# Side-chain changes in a minibinder against a tetratricopeptide repeat protein

The target was a tetratricopeptide repeat protein from Gemmatimonadota.

Target sequence: MSTDRLATMRAMAAKQPNNALARFGLANELQKAGLLDEAATEFSAYLAMHDDEGNAWLRYADILHALGRHDEVRDAVTRGIDAAHRYGHSGLVAEFEERGY

Starting binder sequence: RRRRETRRERRRRKRRARRQELRDLRFMLPFARQYRRTTRRERRERRRRREEGGGEEEEEEAEDAALERLIAALEEALEEIVADMADRGVPPDQ

The two are predicted to dock like this:
Amino acid sequence: MSTDRLATMRAMAAKQPNNALARFGLANELQKAGLLDEAATEFSAYLAMHDDEGNAWLRYADILHALGRHDEVRDAVTRGIDAAHRYGHSGLVAEFEERGY
Amino acid sequence: RRRRETRRERRRRKRRARRQELRDLRFMLPFARQYRRTTRRERRERRRRREEGGGEEEEEEAEDAALERLIAALEEALEEIVADMADRGVPPDQ
């Protein structure tokens, strides 16, 4: 099922390349499939075009950490915490802090 | 050598992962449904203008089936998580 979902998400994103949510969906399926380099690319693209409330920043930070891209992890955490504060998501802020990146 | 994650720490980590998946699904499902709605509208408008659908109908059916499987999988995952959280006395929306 996950391979079929990934193929479907790739097709959806290809048909709507300027749709931020399509890129988020693709990034999510890529992460589940363990394709972390590709997932980081798609999360970065999504975050560049959408004012995320912090959830995708946390996912992005987790992926970057797993890839050993620690300078980028720090930036993602800072941006994610700022977004979570702006939207009042104190629980999400706590999740960033619990990571200890 | 290794201080392994305790059973309690593992349970907390798994609970957080389920909450993350719930948030993802609540974000993704409306998008997939909107994508289906938009795609169907565009195809109906094209068919009205031309009247003919020929071999393109088979490709469109395959795409629709894949999209329906995706939506069904997302709905099922959401229902499972909501049901699991209700059984544990945890509100789905936190």
């Amino acid at each position: 099922m996950s391979t079929d979902r990934l193929a479907t998400m790739r097709a959806m994103a290809a048909k709507q390349p300027n749709n931020a949510l399509a890129r988020f969906g693709l990034a999510n399926e890529l992460q589940k499939a363990g394709l972390l380099d590709e997932a980081a690319t798609e999360f970065s693209a999504y975050l560049a075009m959408h004012d995320d409330e912090g959830n995708a920043w946390l996912r992005y930070a987790d992926i970057l950490h797993a890839l050993g891209r620690h300078d980028e992890v720090r930036d993602a955490v800072t941006r994610g915490i700022d977004a979570a504060h702006r939207y009042g998501h104190s629980g999400l802020v706590a999740e960033f802090e619990e990571r200890g990146y | 050598r290794r201080r392994r994650e305790t059973r309690r720490e593992r349970r907390r980590r798994k609970r957080r992962a389920r909450r993350q998946e719930l948030r993802d699904l609540r974000f993704m499902l409306p998008f997939a449904r909107q994508y289906r709605r938009t795609t169907r509208r565009e195809r109906r408008e094209r068919r009205r203008r031309r009247e003919e659908g020929g071999g393109e109908e088979e490709e469109e059916e395959a795409e629709d089936a894949a999209l329906e499987r995706l939506i069904a999988a997302l709905e099922e995952a959401l229902e499972e998580i909501v049901a699991d959280m209700a059984d544990r006395g945890v509100p789905p929306d936190q």

Every structure and binding outcome described here was predicted by computation, and none was measured.

## Step 1: F27Q

The change F27Q, in the binder's first helix, strengthened the modelled interaction. Phe27 had rested against the target's Leu21, Phe24 and Tyr46. Glutamine stayed against Phe24 and formed hydrogen bonds with target Tyr46, Asp52 and Asn55, suggesting that an amide suited this partly polar site better than a phenyl ring. This design became the running best.

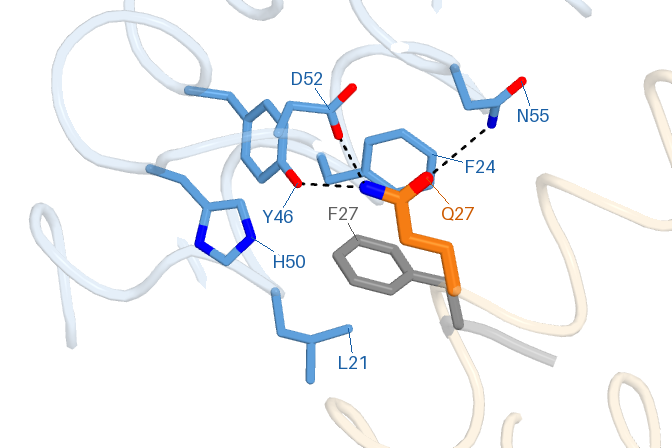
F27Q, with the old side chain in gray, the new one in orange, and target residues including Phe24, Tyr46, Asp52 and Asn55 in blue. The close-ups each come from a single predicted structure, whose polar contacts are dashed; the discussion ignores those that don't recur across predictions.

## Step 2: R23E/E59D/L70R

With R23E/E59D/L70R, the modelled interaction became much weaker. Binder Arg23 had formed a salt bridge with target Glu95. In the second helix, Leu70 had packed against the target's Arg5, Thr8, Met9 and Met12, while binder Glu59 had no stable contact. The variant could not be placed reliably, so charge repulsion and lost hydrophobic packing were only plausible causes.

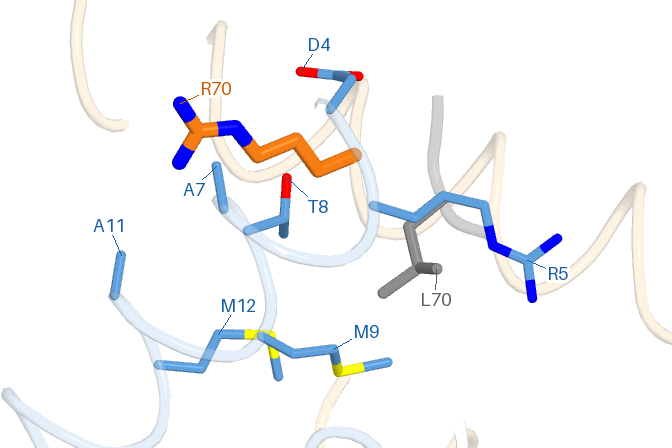
L70R, with the variant superimposed on the earlier pose, near target Arg5, Thr8, Met9 and Met12.

## Step 3: Q20G

Q20G weakened the modelled interaction. From the first helix, Gln20 had hydrogen-bonded to target Asn55 and leaned on target Arg59, and glycine kept neither contact. Its flexibility may also have made the helix less stable.

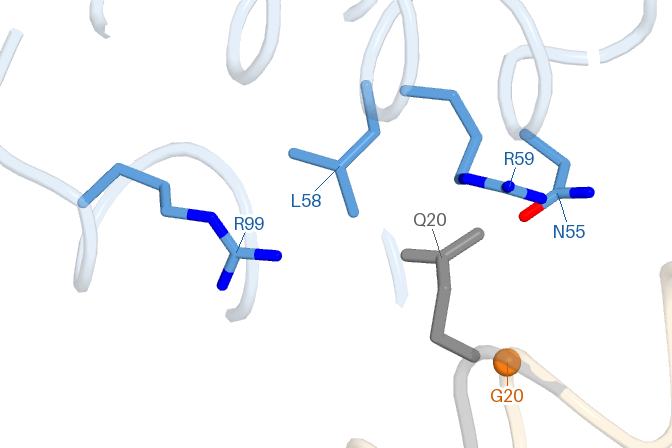
Q20G beside target Asn55, Leu58, Arg59 and Arg99.

## Step 4: R16K

The first-helix change R16K gave a weaker modelled interaction. Lysine preserved the salt bridge to target Glu98 and avoided the like charge of target Arg99, while binder Phe31 gained contact with target Asn19. These contacts did not explain the decline.

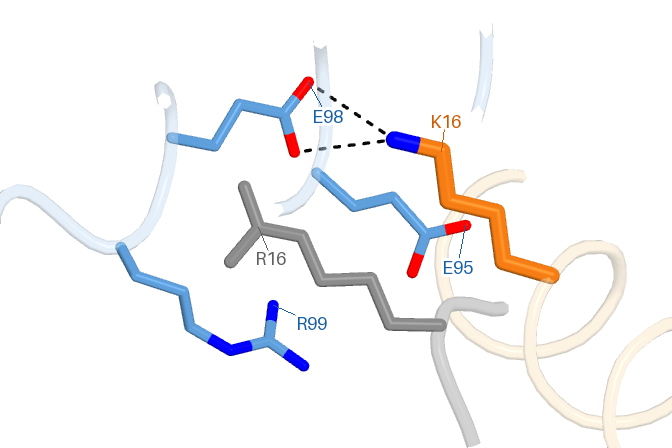
R16K near target Glu95, Glu98 and Arg99.

## Step 5: R23K

R23K made the modelled interaction much weaker. Arg23 had packed against the target's Asn55 and paired with its Glu95, whereas lysine only grazed Asn55. Binder Gln20 also lost its packing on target Arg59, and binder Asp24 its hydrogen bond to Asn55. Positive charge alone was apparently insufficient without arginine's reach and broad guanidinium group.

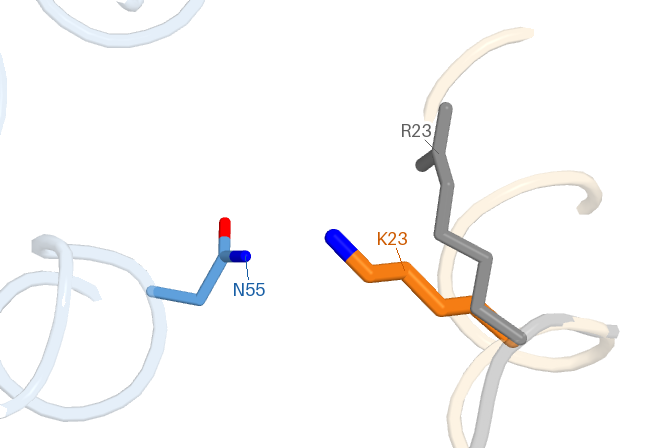
R23K beside target Asn55, with the old binder superimposed on the new pose.

## Step 6: Y35V

After Y35V, further along the first helix, the modelled interaction was weaker. Tyr35 had lain against the target's Met12 and Gln16, but valine reached only Met12. The short, branched side chain probably covered too little of this surface.

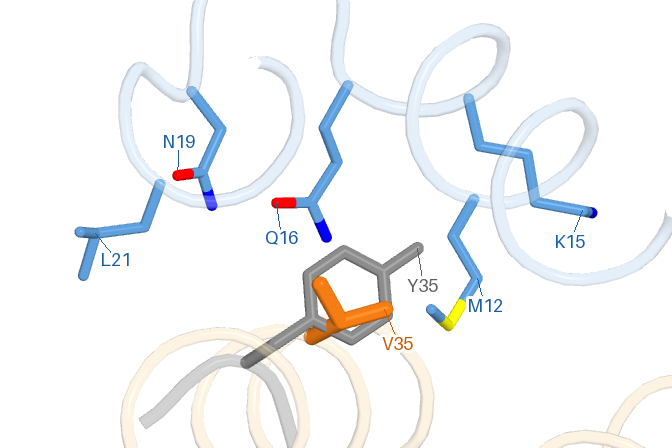
Y35V with target residues including Met12, Lys15 and Gln16.

## Step 7: R19L/E63A/L70M

The combination R19L/E63A/L70M weakened the modelled interaction. Leu19 lost arginine's marginal contact with target Glu95, and Ala63 gave up a salt bridge to target Lys15. Binder Met70 retained all of leucine's packing partners. Removal of the charged side chains was a possible cause, although no change was tested alone.

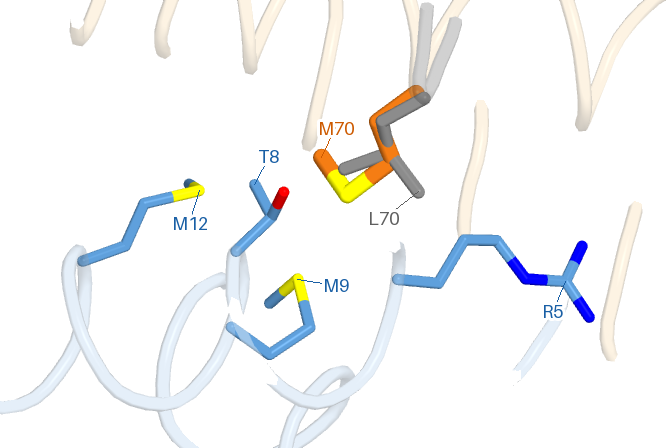
L70M among target Arg5, Thr8, Met9 and Met12.

## Step 8: D24M

D24M left the modelled interaction far weaker. Asp24, in the first helix, had made a hydrogen bond to target Asn55 and a salt bridge to target Arg59. The variant had no dependable pose, suggesting that the carboxylate helped position the binder in a way that nonpolar methionine could not. The running best still carried only F27Q.

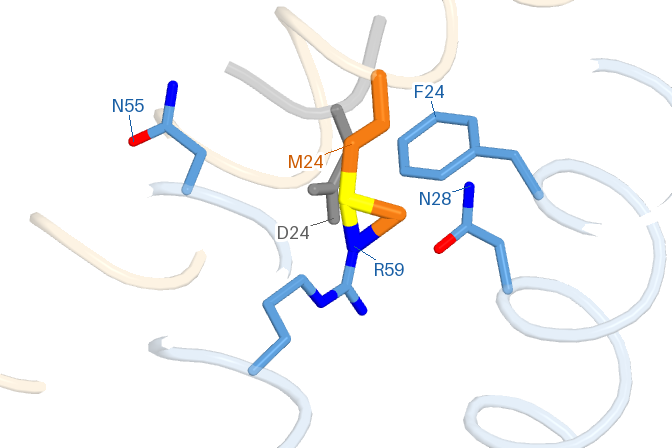
D24M with target Phe24, Asn28, Asn55 and Arg59.

## Step 9: L67I/A77E/D93S/Q94N

The modelled interaction grew stronger with L67I/A77E/D93S/Q94N. In the second helix, Glu77 formed salt bridges with the target's Arg5 and Lys32, where alanine had made no lasting contact. Ile67 exchanged packing on target Met12 for a faint contact with target Thr8, and binder loop positions 93 and 94 remained unengaged.

The new charge pairing was an attractive explanation, but it was not isolated. The gain came even though binder Arg23 lost its contacts with target Asn55 and Glu95, and binder Gln27 its hydrogen bond to target Tyr46. All four changes were carried forward.

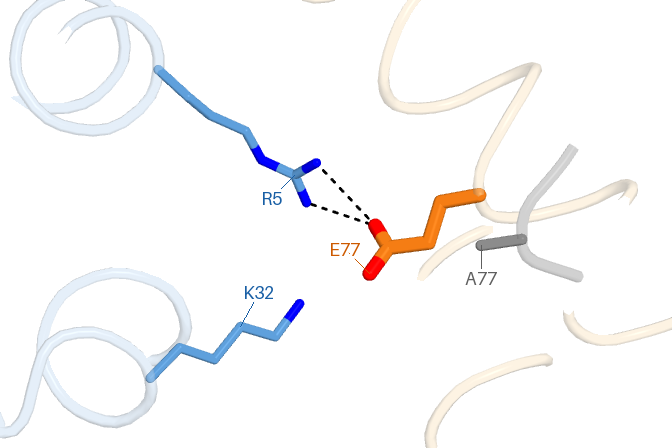
A77E beside target Arg5 and Lys32.

## Step 10: E63R

E63R, in the second helix, produced a weaker modelled interaction. Glu63 had by now only brushed target Lys15, but arginine placed a positive charge close to that lysine. Repulsion may have outweighed the contacts that binder Arg23 and Gln27 recovered.

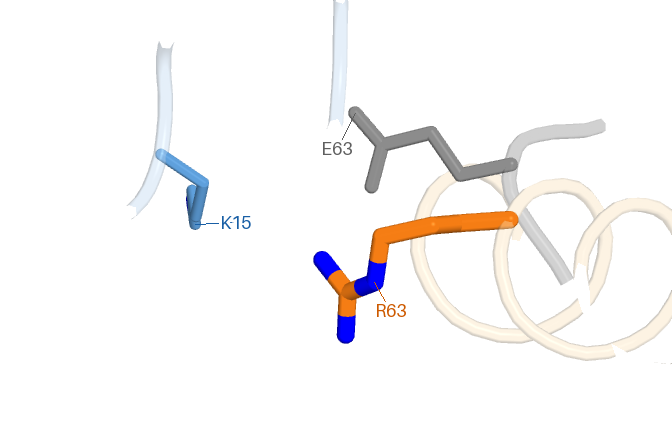
E63R next to target Lys15.

## Step 11: E5L/R13Y/Q27R/Y35A

E5L/R13Y/Q27R/Y35A greatly weakened the modelled interaction. Binder Gln27 had rested on target Leu21, whereas arginine engaged the target's Phe24, Tyr46 and Asp52, the last through a salt bridge. Binder Leu5 and Tyr13 removed like charges near target Glu98 and Arg99, respectively. Against these apparent benefits, Ala35 lost tyrosine's contact with target Gln16. That loss may have contributed, but the contacts did not account for so large a decline.

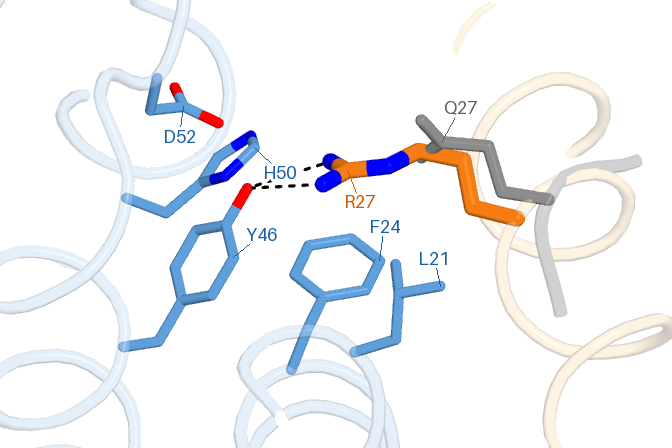
Q27R among target Leu21, Phe24, Tyr46, His50 and Asp52.

## Step 12: E77Q

E77Q left the modelled interaction essentially unchanged. A hydrogen bond to target Arg5 replaced the salt bridges to target Arg5 and Lys32, and binder Arg23 again paired with target Glu95. A neutral polar side chain therefore seemed adequate here, which cautioned against crediting step 9 to charge alone. The running best kept Glu77.

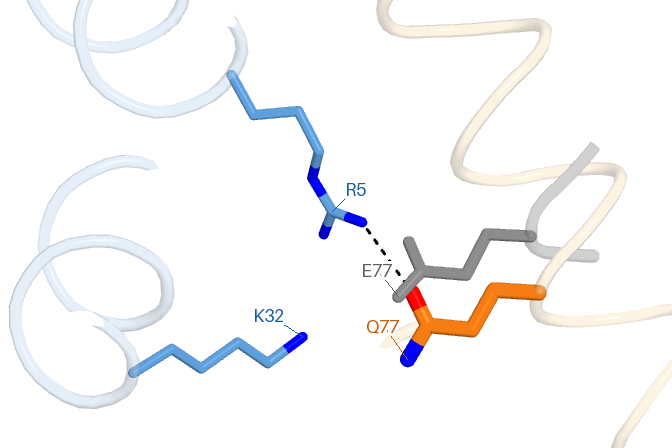
E77Q near target Arg5 and Lys32.

## Step 13: F31L/R69M/L74M

A much weaker modelled interaction followed F31L/R69M/L74M. Phe31, in the first helix, had spanned the target's Met12, Leu21 and Ala22, while leucine retained only Leu21. Met69 lost arginine's salt bridge to target Asp4, and position 74 still scarcely reached target Arg5. The binder also shifted, separating its Leu70 from target Met12 and its Glu77 from target Lys32. No single change could be held responsible.

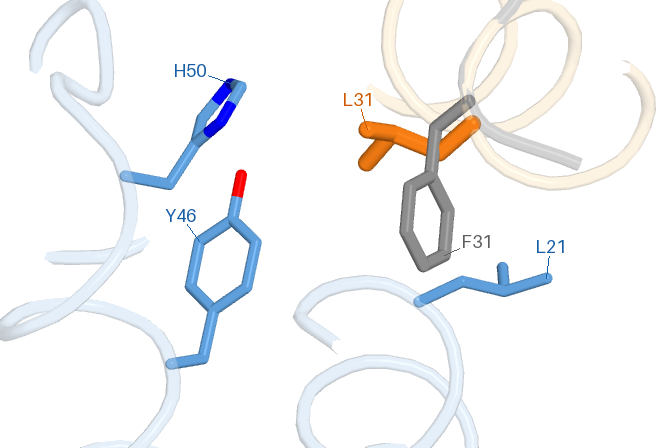
F31L near target Leu21, Tyr46 and His50, with the old binder superimposed on the new pose.

## Step 14: L74H

With L74H, in the second helix, the modelled interaction weakened. Histidine packed against target Arg5, which leucine had hardly touched, but binder Asp24 lost its packing against target Phe24. Since binder Arg23 and Gln27 also regained contacts, the interface offered no clear explanation.

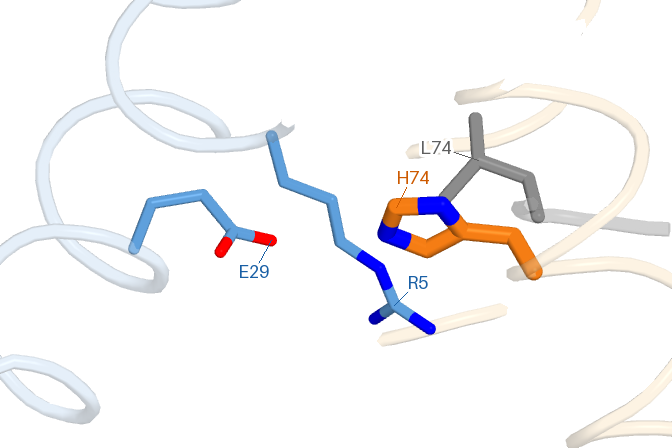
L74H beside target Arg5 and Glu29.

## Step 15: Y35W

Y35W reduced the strength of the modelled interaction. Tryptophan kept the contacts with target Met12 and Gln16 and extended to target Asn19 and Ala22, while binder Leu70 came away from target Thr8. Taken with Y35V, this suggested that the site rewarded tyrosine's particular fit over either less or more bulk.

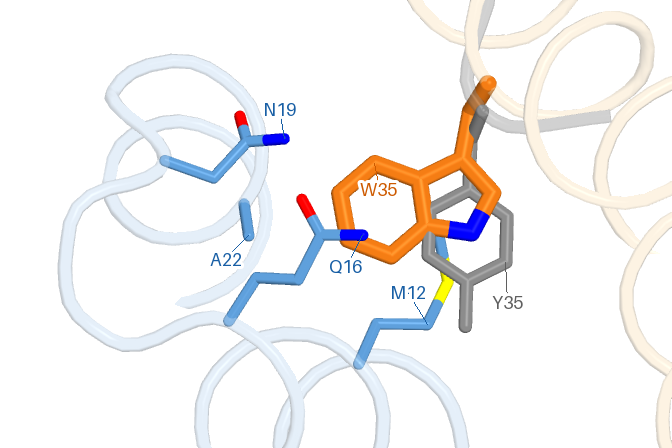
Y35W with target Met12, Gln16, Asn19 and Ala22, the old binder overlaid on the new pose.

## Step 16: A73M

The second-helix change A73M made the modelled interaction far weaker. Alanine had just grazed target Arg5, whereas methionine packed against the target's Met1 and Arg5. The added contacts did not explain the result, though a long side chain may have been hard to accommodate beside the target's amino terminus.

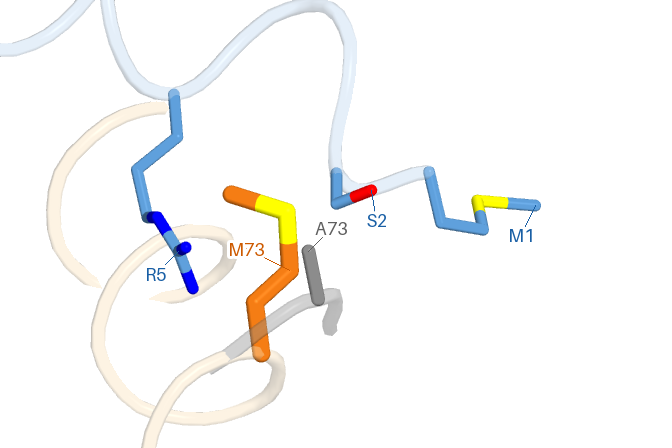
A73M near target Met1, Ser2 and Arg5.

## Step 17: A17E/Y35R/T39V

The modelled interaction weakened sharply with A17E/Y35R/T39V, all in the first helix. Positions 17 and 39 had no persistent target contact before or after. Arg35 stayed against the target's Met12, but lost its Gln16 contact and brought a positive charge near its Lys15. That repulsion was a likely contributor, although indirect effects of the other changes could not be excluded.

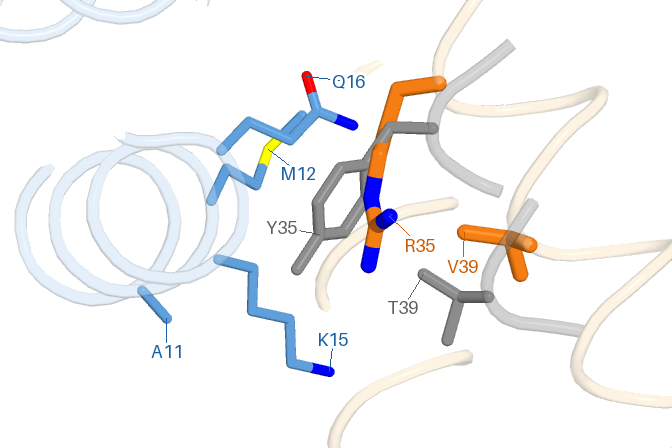
Y35R/T39V with target Ala11, Met12, Lys15 and Gln16.

## Step 18: M28F

M28F yielded a stronger modelled interaction. Met28, in the first helix, had packed against the target's Met9 and Gly25. Phenylalanine kept both and added target Leu21 and Phe24. Its broad, rigid ring probably filled this hydrophobic patch more completely, using the room left by glycine's lack of a side chain. The change joined the running best.

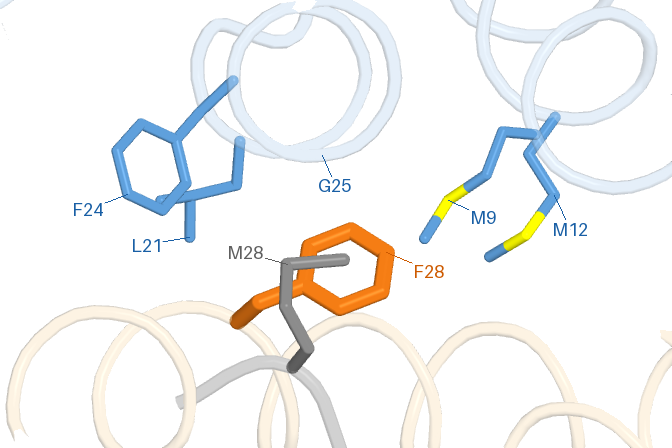
M28F among target Met9, Met12, Leu21, Phe24 and Gly25.

## Step 19: P30R/F31L/Q34A

P30R/F31L/Q34A strengthened the modelled interaction. The binder shifted, and its position 31 moved from the target's Met12, Asn19, Leu21 and Ala22 to the target's Ala20, Leu21, Phe24 and Tyr46. Arg30 lightly touched target Glu53, where proline had made no stable contact, and position 34 remained unengaged. Binder Arg23 gained packing against target Leu92 and Glu95, and binder Gln27 hydrogen-bonded to target Asp52.

Replacing proline, which distorts helices, may have let the first helix settle differently, but this was not tested separately. F31L had also been part of the much weaker variant in step 13, so its value apparently depended on the surrounding sequence. All three changes were retained.

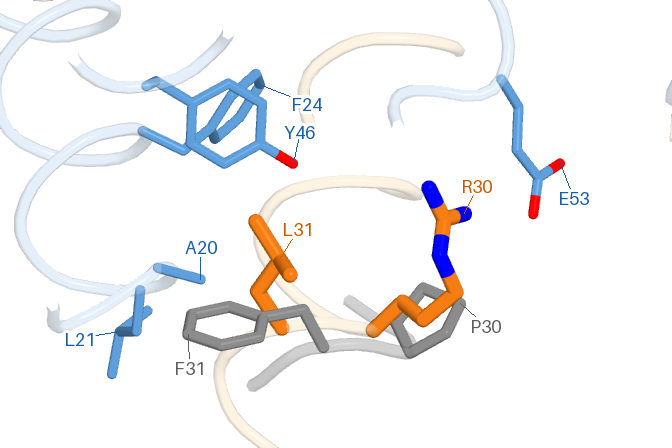
P30R/F31L near target Ala20, Leu21, Phe24, Tyr46 and Glu53, with the old binder superimposed on the new pose.

## The final design

The best design overall emerged from step 19 and carried F27Q/M28F/P30R/F31L/Q34A/L67I/A77E/D93S/Q94N. Its modelled interaction was much stronger than that of the starting binder, and its interface was predicted with confidence.

Final binder sequence: RRRRETRRERRRRKRRARRQELRDLRQFLRLARAYRRTTRRERRERRRRREEGGGEEEEEEAEDAAIERLIAALEEELEEIVADMADRGVPPSN

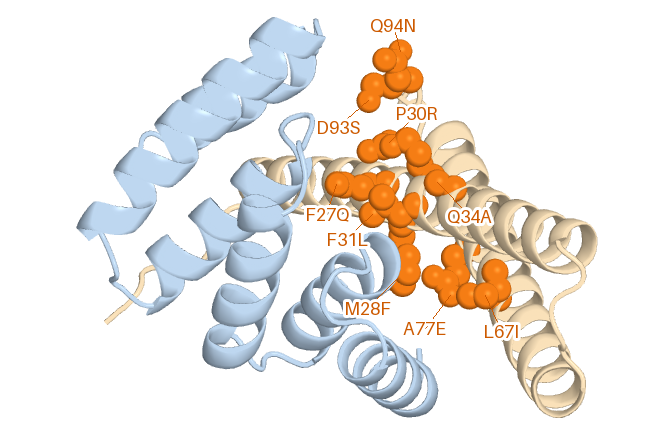
The final complex, with the target in pale blue, the binder in pale orange, and side chains that differ from the start as orange spheres.

## What the predictions favored

The predictions favored a first helix with adjoining polar and hydrophobic stretches. In the polar stretch, binder Gln20 and Asp24 engaged target Asn55 and Arg59, binder Arg19 and Arg23 paired with target Glu95, and binder Gln27 hydrogen-bonded to target Tyr46, Asp52 and Asn55. Amides suited binder positions 20 and 27, a carboxylate suited 24, and arginine was preferred to lysine at 16 and especially 23.

The hydrophobic stretch centred on the target's Leu21 and Phe24. Here the favored binder had phenylalanine at 28, alanine at 32 and tyrosine at 35, with leucine at 31 supported only alongside its neighbouring changes. From the second helix, Leu70 packed against target Arg5 and Leu21, while either glutamate or glutamine at 77 could engage that arginine.

The predictions argued against removing the side chain at binder position 20, replacing the acid at 24 with a nonpolar residue, shrinking or enlarging Tyr35, adding bulk at 73, introducing histidine at 74, or placing positive charge near target Lys15. Extra contacts often accompanied a weaker modelled interaction, so matching each site's size and polarity appeared to matter more than simply touching more of the target.